# Nanobody mutations against a Nif11 domain-containing protein

The surface covered by this nanobody was a mostly helical patch of a bacterial Nif11 domain-containing protein, with aliphatic, aromatic and charged side chains interspersed. All structures and binding effects described here came from computation, not experiment.

Target sequence: MFMSKASVIDFFRACHSDTKLLEKFEQKNLPEVIFHAKSLGYSFNGEELAEVIGGMETQIITERMGEAIGANSSLWRKMWGKSRLHYVVEELFQAFSEAELKQFLN

Starting nanobody: QVQLVESGGGLVQAGGSLRLSCAASGSIKYALLVGWYRQAPGKQRELVAAIAFSGITNYADSVKGRFTLSRDNAKNTVYLQMNSLKPEDTAVYYCNVFRRKDYWGQGTQVTVSS

Predicted complex (target, then binder):
């Protein structure tokens, strides 16, 4: 299986640059997101998606609240529904520079 | 653009209670963090309580068990219930929303007399 966390980040970048793409994917459940993202050239599985999202949120929480926490895998389950992908793409992902995003690739 | 207006501050006797409110002019639904900070004269601003989008909540050790943070996304409002107040809780309390950047209210004075 040739999937990557880099593909997750590339997918978020694509959704940020293309509002119609973001809107289409906001309507999809998790299996549909993975399937259709792959059709567009973004190959990742649910674990890779959850780890990138969890890493980003953990970094913000630790940095600002002073509390070390593990990645919260339940975040991505809460994402599937109205406006959850929007939060990930437009609020969470946008909080990191391109240099900072590299930390989530491992 | 989010504007924040705090209310509910005032003078209260030690052991009393206050409820602070923070009304937001824009949506706080997608805020990464919302919460309250405070600053006493001659001290640095400190975190009192914050809640993440995920629901993870943190309180300063000095207020745990006495203060309760809540949010009502439908009303774009954040609350801080302050019970068992002590003179050392005297400070200006600031509402904070982090959504790409920090937004701050003007502050509301809380004064706890002995």
């Amino acid at each position: 299986m040739f999937m990557s966390k880099a593909s997750v980040i590339d997918f978020f970048r694509a959704c940020h640059s293309d509002t119609k793409l973001l809107e289409k994917f906001e309507q999809k459940n998790l299996p549909e997101v993975i399937f259709h993202a792959k059709s567009l050239g973004y190959s990742f599985n649910g674990e890779e998606l959850a780890e990138v999202i969890g890493g980003m949120e953990t970094q913000i929480i630790t940095e600002r609240m002073g509390e070390a926490i593990g990645a919260n895998s339940s975040l991505w389950r809460k994402m599937w529904g109205k406006s959850r992908l929007h939060y990930v793409v437009e609020e969470l992902f946008q909080a990191f520079s391109e240099a900072e995003l590299k930390q989530f690739l491992n | 653009q989010v504007q924040l207006v705090e209310s509910g501050g005032g003078l209260v006797q030690a052991g009393g209670s206050l409820r602070l409110s923070c009304a937001a002019s824009g949506s706080i639904k997608y805020a990464l963090l919302v919460g309250w900070y405070r600053q006493a004269p001659g001290k640095q601003r400190e975190l009192v309580a914050a809640i993440a989008f995920s629901g993870i909540t943190n309180y300063a050790d000095s207020v745990k068990g006495r203060f309760t943070l809540s949010r009502d996304n439908a009303k774009n409002t954040v609350y801080l219930q302050m019970n068992s107040l002590k003179p050392e809780d005297t400070a200006v309390y600031y509402c904070n929303v982090f959504r790409r950047k920090d937004y701050w209210g003007q502050g509301t004075q809380v004064t706890v007399s002995s």

Residues are numbered sequentially along each chain, without an antibody numbering scheme. Each mutant was made from, and compared with, the best design so far, called the template. The first template was the starting nanobody, which could not be placed reliably on the target.

## Ala52→Phe, Phe98→Gly

Ala52→Phe with Phe98→Gly was worth a look because it impaired predicted binding. The pair added an aromatic ring to CDR2 and removed one from CDR3. Neither mutant nor template docked convincingly, so contacts offered no explanation.

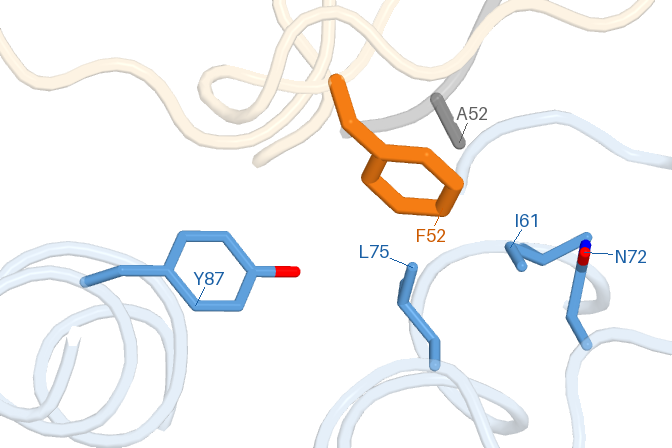
Ala52→Phe with target Ile61, Leu75 and Tyr87; close-ups show old side chains in gray, new ones in orange and target residues in blue. The close-ups each come from a single predicted structure, whose polar contacts are dashed; the text follows the consensus of the predictions, so the two can differ.

## Tyr30→Phe, Ile56→Asn, Phe98→Gly

The Tyr30→Phe, Ile56→Asn, Phe98→Gly mutant was a weaker predicted binder than the template. CDR1 lost a hydroxyl, CDR2 became more polar and CDR3 again lost its ring. The binding mode remained unresolved.

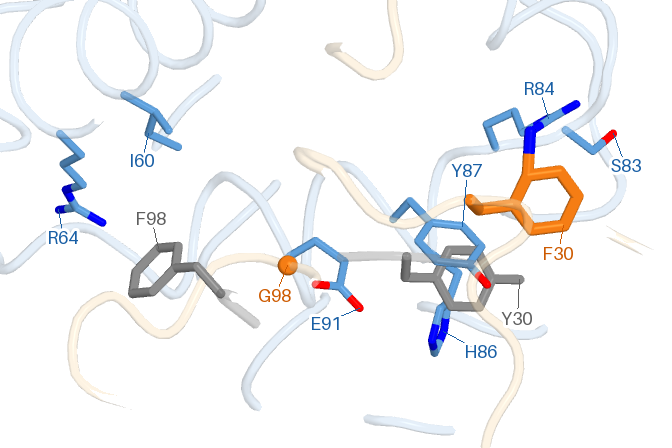
Tyr30→Phe and Phe98→Gly with target Ile60, Arg64, Ser83 and Tyr87.

## Ala52→Tyr, Asn58→Lys, Phe98→Glu

Incorporating Ala52→Tyr, Asn58→Lys and Phe98→Glu reduced predicted affinity. The mutant, with an added ring and positive charge in CDR2 and an acid in CDR3, still had no dependable contacts to interpret. The starting nanobody remained the template.

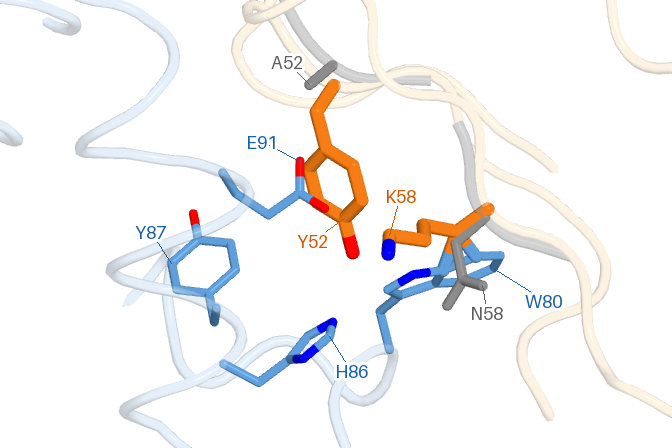
Asn58→Lys and Ala52→Tyr with target Trp80, His86 and Tyr87, the old binder superposed on the new pose.

## Leu32→Ile, Arg100→Lys

For Leu32→Ile with Arg100→Lys, predicted affinity showed a large improvement over the template. A well-defined complex appeared. In CDR1, Ile32 nestled against target Ile60, Tyr87, Glu91 and Leu92, while Lys100 in CDR3 only grazed target Glu90 and Glu91. The branched isoleucine may have suited this largely hydrophobic site, although neither mutation was tested alone. This mutant became the template.

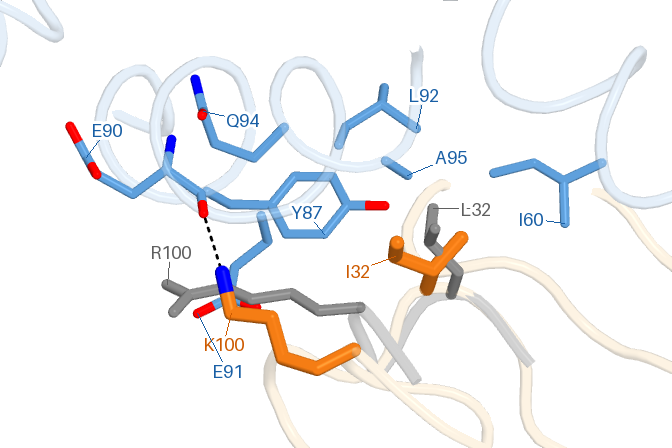
Leu32→Ile and Arg100→Lys with target Ile60, Tyr87, Glu91 and Leu92.

## Ala52→Thr, Ser54→Glu

With Ala52→Thr and Ser54→Glu, the modelled complex seemed more loosely bound. Ser54 had formed side-chain and backbone hydrogen bonds with target Glu57. Glu54 lay against target Trp76 and Met79 but replaced those bonds with a close pairing of negative charges, a plausible cost. Thr52 kept alanine's contact with target Ile61 but not with Glu57. Elsewhere, binder Leu33 reached target Met65, while binder Phe53 and Ile56 lost packing.

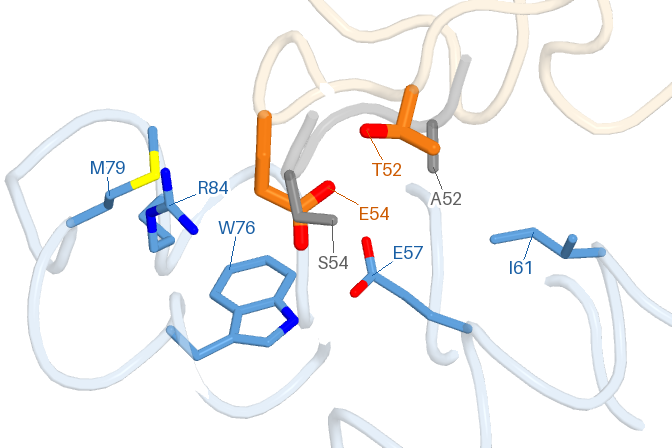
Ser54→Glu and Ala52→Thr with target Glu57, Ile61, Trp76 and Met79.

## Leu33→Ile, Asn58→Lys, Phe98→Arg

The combination of Leu33→Ile, Asn58→Lys and Phe98→Arg merited a look because it improved predicted binding. Leu33 had touched target Ile60 and Ile61; Ile33 spanned Ile60, Arg64 and Met65. Lys58, like the asparagine, rested on target Met65.

Arg98 gave up phenylalanine's packing on target Ile60 and Arg64 and brought a like charge near Arg64, while binder Ser54 lost its hydrogen bonds. New contacts from binder Lys100, a backbone hydrogen bond to target Glu91 and packing on Gln94, may have helped offset this. All three mutations were carried forward.

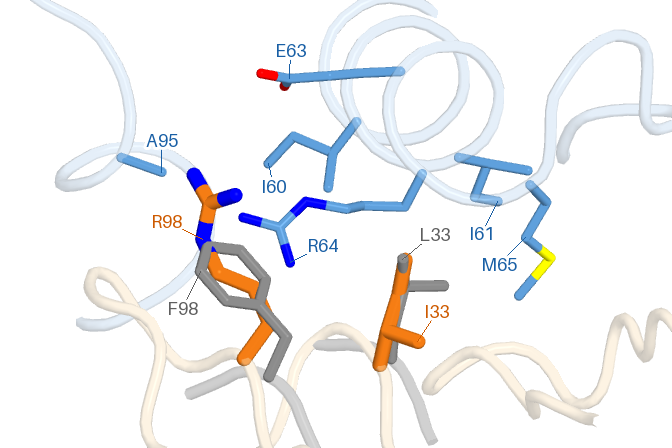
Leu33→Ile and Phe98→Arg with target Ile60, Ile61, Arg64 and Met65.

## Ser54→Glu, Ile56→Leu

The Ser54→Glu, Ile56→Leu mutant was predicted to bind far more weakly than the template. The nanobody shifted, and Glu54 formed a salt bridge with target Lys78, where serine had only brushed Glu57 and Leu75. Residue 56 traded packing on target Ile69 for a glancing contact with Met65. Binder Tyr30 lost its hydrogen bond to target Ser83, and binder Phe53 left target Arg84 and Tyr87. These losses apparently outweighed the salt bridge.

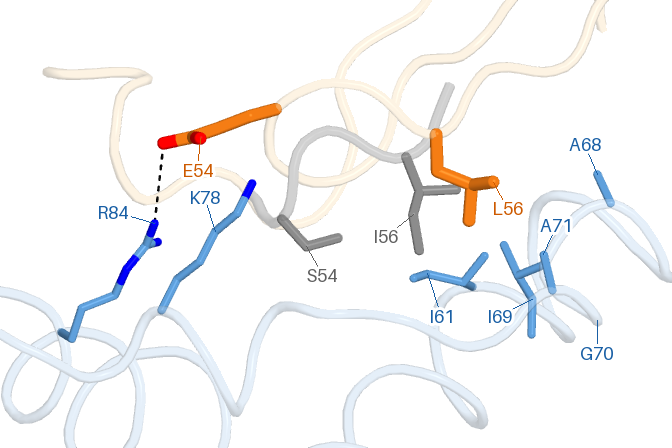
Ile56→Leu and Ser54→Glu with target Ile69, Lys78 and Arg84.

## Ser54→Glu, Ile56→Leu, Asn96→Glu

Introducing Ser54→Glu, Ile56→Leu and Asn96→Glu sharply reduced predicted affinity. In the template, Asn96 of CDR3 lay at the edge of target Arg64, a possible partner for an acid. The mutant could not be placed reliably, however, so Glu96 did not rescue the CDR2 pair.

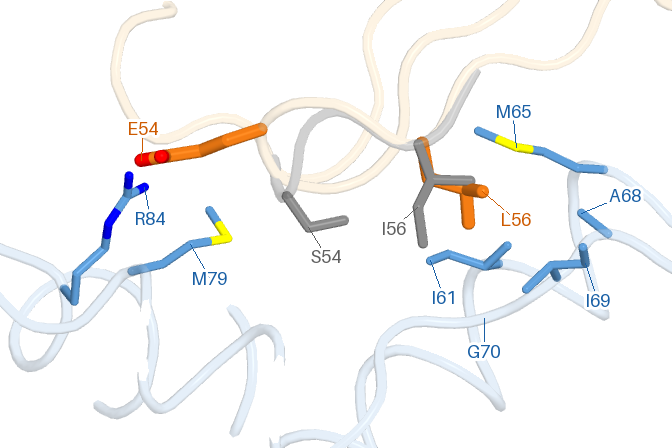
Ile56→Leu and Ser54→Glu with target Met65, Ile69 and Arg84, the mutant superposed on the earlier pose.

## Ala52→Ile, Lys100→Arg, Lys101→Arg

For Ala52→Ile, Lys100→Arg and Lys101→Arg, predicted affinity showed a steep decline, and the defined pose disappeared. Ala52 had sat against target Ile61, Lys100 had engaged target Glu91 and Gln94, and Lys101 had no lasting contact. The charges were unchanged, so altered size or shape was a possible cause.

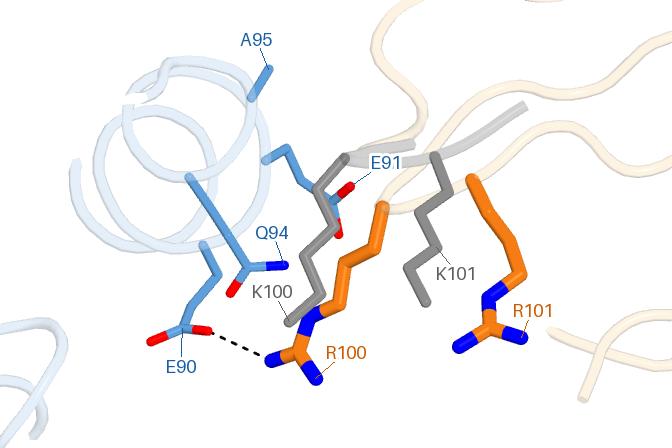
Lys100→Arg and Lys101→Arg with target Glu90, Glu91 and Gln94.

## Ala31→Met, Arg98→Leu, Arg99→Tyr

With Ala31→Met, Arg98→Leu and Arg99→Tyr, the modelled complex seemed much more loosely bound and had no settled orientation. Leucine removed the like charge beside target Arg64, but tyrosine could not reproduce Arg99's salt bridge with target Glu91, which may have mattered more. Ala31 had made only light contact with target Tyr87.

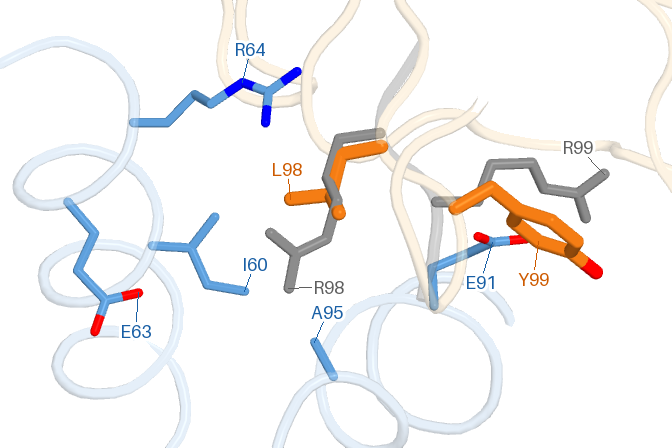
Arg98→Leu and Arg99→Tyr with target Ile60, Arg64 and Glu91.

## Ile33→Tyr, Ala52→Gly, Phe53→Leu

The set Ile33→Tyr, Ala52→Gly and Phe53→Leu was notable because it severely impaired predicted binding, leaving no credible pose. Each residue had supplied packing: Ile33 against target Ile60, Arg64 and Met65, Ala52 against Ile61, and Phe53 against Arg84 and Tyr87. Enlarging the first while trimming the others probably spoiled the fit.

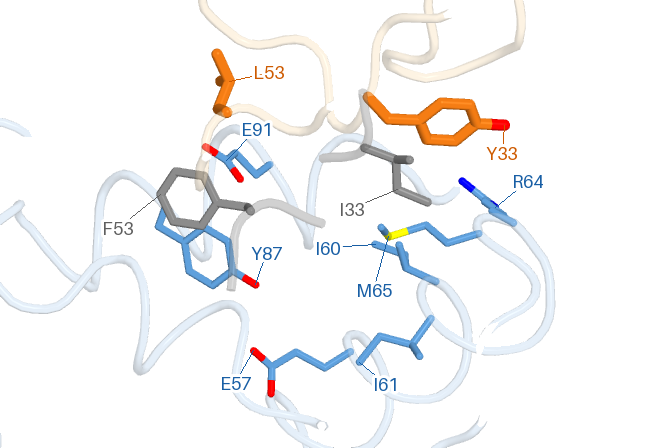
Ile33→Tyr and Phe53→Leu with target Ile60, Arg64, Met65 and Tyr87.

## Tyr30→Val, Asp102→Tyr

The Tyr30→Val, Asp102→Tyr mutant was a much weaker predicted binder, with no reliable placement. Tyr30 had hydrogen-bonded to target Ser83 and lain across His86, Tyr87 and Glu91, while Asp102 had formed a salt bridge with target Arg64. Valine lacked the ring and hydroxyl, and tyrosine lacked the charge, so either could have been responsible.

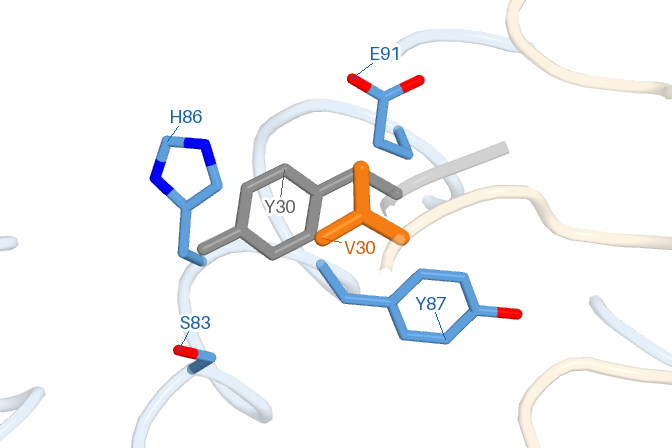
Tyr30→Val with target Ser83, His86, Tyr87 and Glu91.

## Phe53→Gly, Ser54→Ala, Lys58→Arg

Incorporating Phe53→Gly, Ser54→Ala and Lys58→Arg greatly reduced predicted affinity and left the pose undefined. Glycine removed the ring that had leaned on target Arg84 and Tyr87, perhaps the main loss. The other changes were milder, at a serine with only marginal contacts and a lysine resting on target Met65.

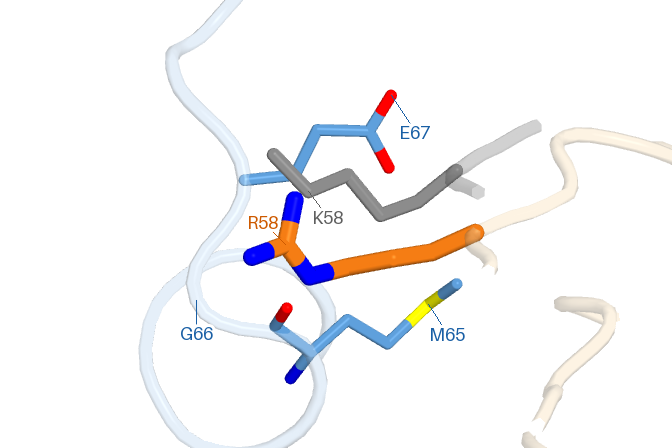
Lys58→Arg with target Met65, Gly66 and Glu67.

## Ala52→Thr, Ser54→Glu, Ile56→Leu

For Ala52→Thr, Ser54→Glu and Ile56→Leu, predicted affinity showed an improvement over the template. Thr52 kept alanine's contact with target Ile61 and added Met65. Glu54 sat near the like charge of target Glu57, and residue 56 left target Ile69 to skim Ile61, Met65 and Glu67. Binder Lys58 gained a salt bridge with target Glu67 and binder Lys100 reached target Ala95, though binder Ile33 lost target Ile60.

Ser54→Glu with Ile56→Leu had fared far worse on this same template, so Thr52 made the difference, perhaps by steadying CDR2 against the hydrophobic surface. Context mattered, since Thr52 with Glu54 had been unfavorable on an earlier template. All three mutations were kept.

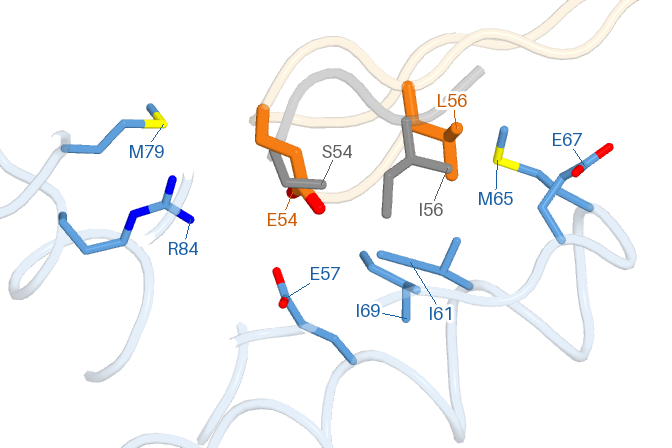
Ser54→Glu and Ile56→Leu with target Glu57, Ile61, Met65 and Glu67.

## Tyr30→Val, Ala31→Val, Thr52→Val

With Tyr30→Val, Ala31→Val and Thr52→Val, the modelled complex seemed far looser and lost its defined pose. Tyr30's hydrogen bond and broad packing were again removed, a likely contributor. Valine also added bulk at position 31, near target Tyr87, and removed the hydroxyl at position 52, beside target Ile61 and Met65.

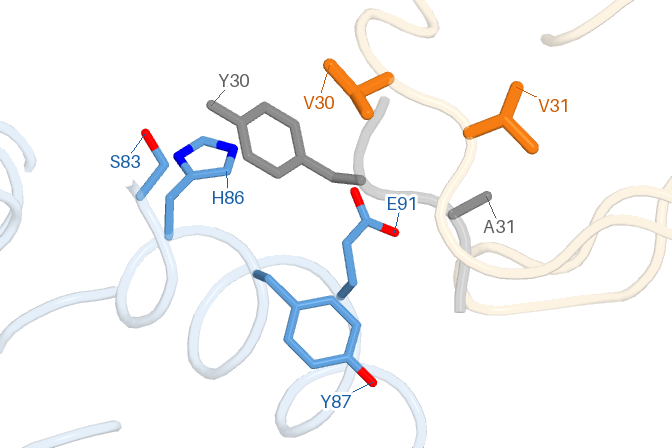
Tyr30→Val and Ala31→Val with target Ser83, His86 and Tyr87, the mutant superposed on the earlier pose.

## Glu54→Phe, Leu56→Phe, Lys100→Arg

The combination of Glu54→Phe, Leu56→Phe and Lys100→Arg deserved a look because it impaired predicted binding. Phe54 removed the like charge by target Glu57 and spread over Leu75, Trp76, Met79, Arg84 and Tyr87. Phe56 lay more firmly than leucine on target Ile61, Met65 and Glu67. Arg100 kept target Gln94 but lost Ala95 and the backbone hydrogen bond to Glu91, which may have outweighed the added packing.

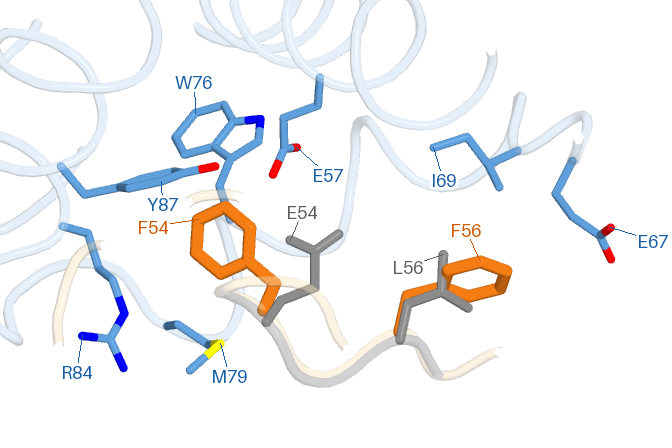
Glu54→Phe and Leu56→Phe with target Glu57, Glu67, Trp76 and Met79.

## Val34→Leu, Thr57→Ile, Asn96→Glu

The Val34→Leu, Thr57→Ile, Asn96→Glu mutant was a stronger predicted binder than the template. Asn96 had hydrogen-bonded to target Arg64; Glu96 packed against it and formed a salt bridge. This was the likeliest source of the gain, although it was not isolated and Glu96 had not rescued an earlier mutant. Neither Val34 nor Leu34 had a persistent target contact, and residue 57 lost its faint touch on target Met65. Binder Glu54 gained packing on target Arg84. All three mutations were retained.

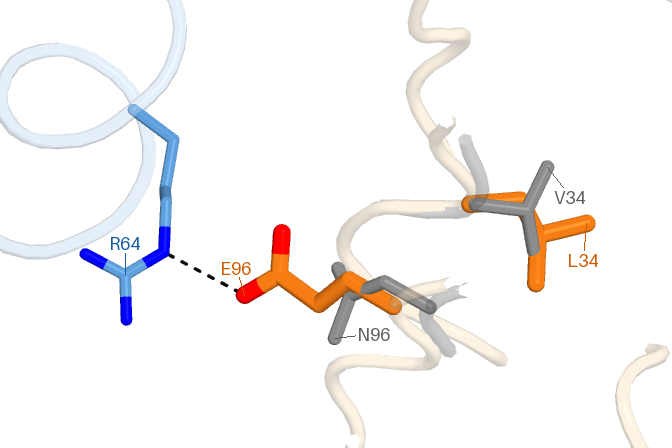
Asn96→Glu and Val34→Leu with target Arg64.

## The final design and the target's preferences

That last mutant was the best overall, with a confidently modelled interface and far better predicted binding than the starting nanobody.

Final nanobody: QVQLVESGGGLVQAGGSLRLSCAASGSIKYAIILGWYRQAPGKQRELVAAITFEGLIKYADSVKGRFTLSRDNAKNTVYLQMNSLKPEDTAVYYCEVRRKKDYWGQGTQVTVSS

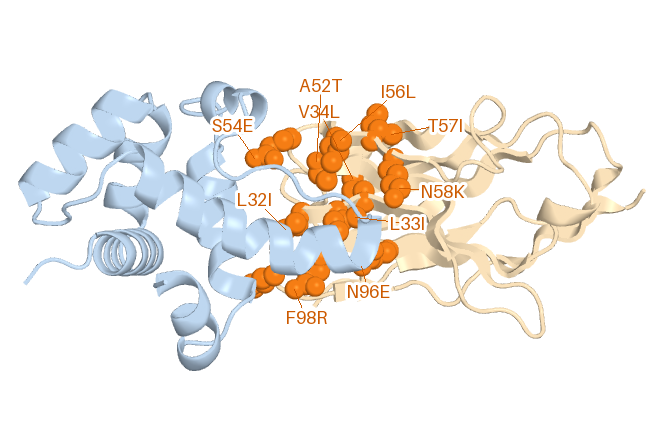
The final complex, with the target pale blue, the binder pale orange and side chains that differ from the start as orange spheres.

The predictions favored compact, branched side chains, binder Ile32, Ile33 and Thr52, over the surface formed by target Ile60, Ile61, Met65 and Leu92. Aromatic residues at binder positions 30 and 53 flanked target Tyr87, and binder Lys58 hydrogen-bonded to the backbone of target Met65.

Complementary charges surrounded this core. Binder Glu96 and Asp102 paired with target Arg64, binder Glu54 with target Arg84, and binder Arg99 with target Glu91, which binder Lys100 also engaged. Like charges were tolerated at binder positions 54 and 98.

The predictions disfavored mutants that shrank binder Tyr30 or Phe53, removed the charge at 99 or 102, put large residues at 33 or 52, or restored arginine at 100. Those mutations always came with others, so their individual costs remained uncertain.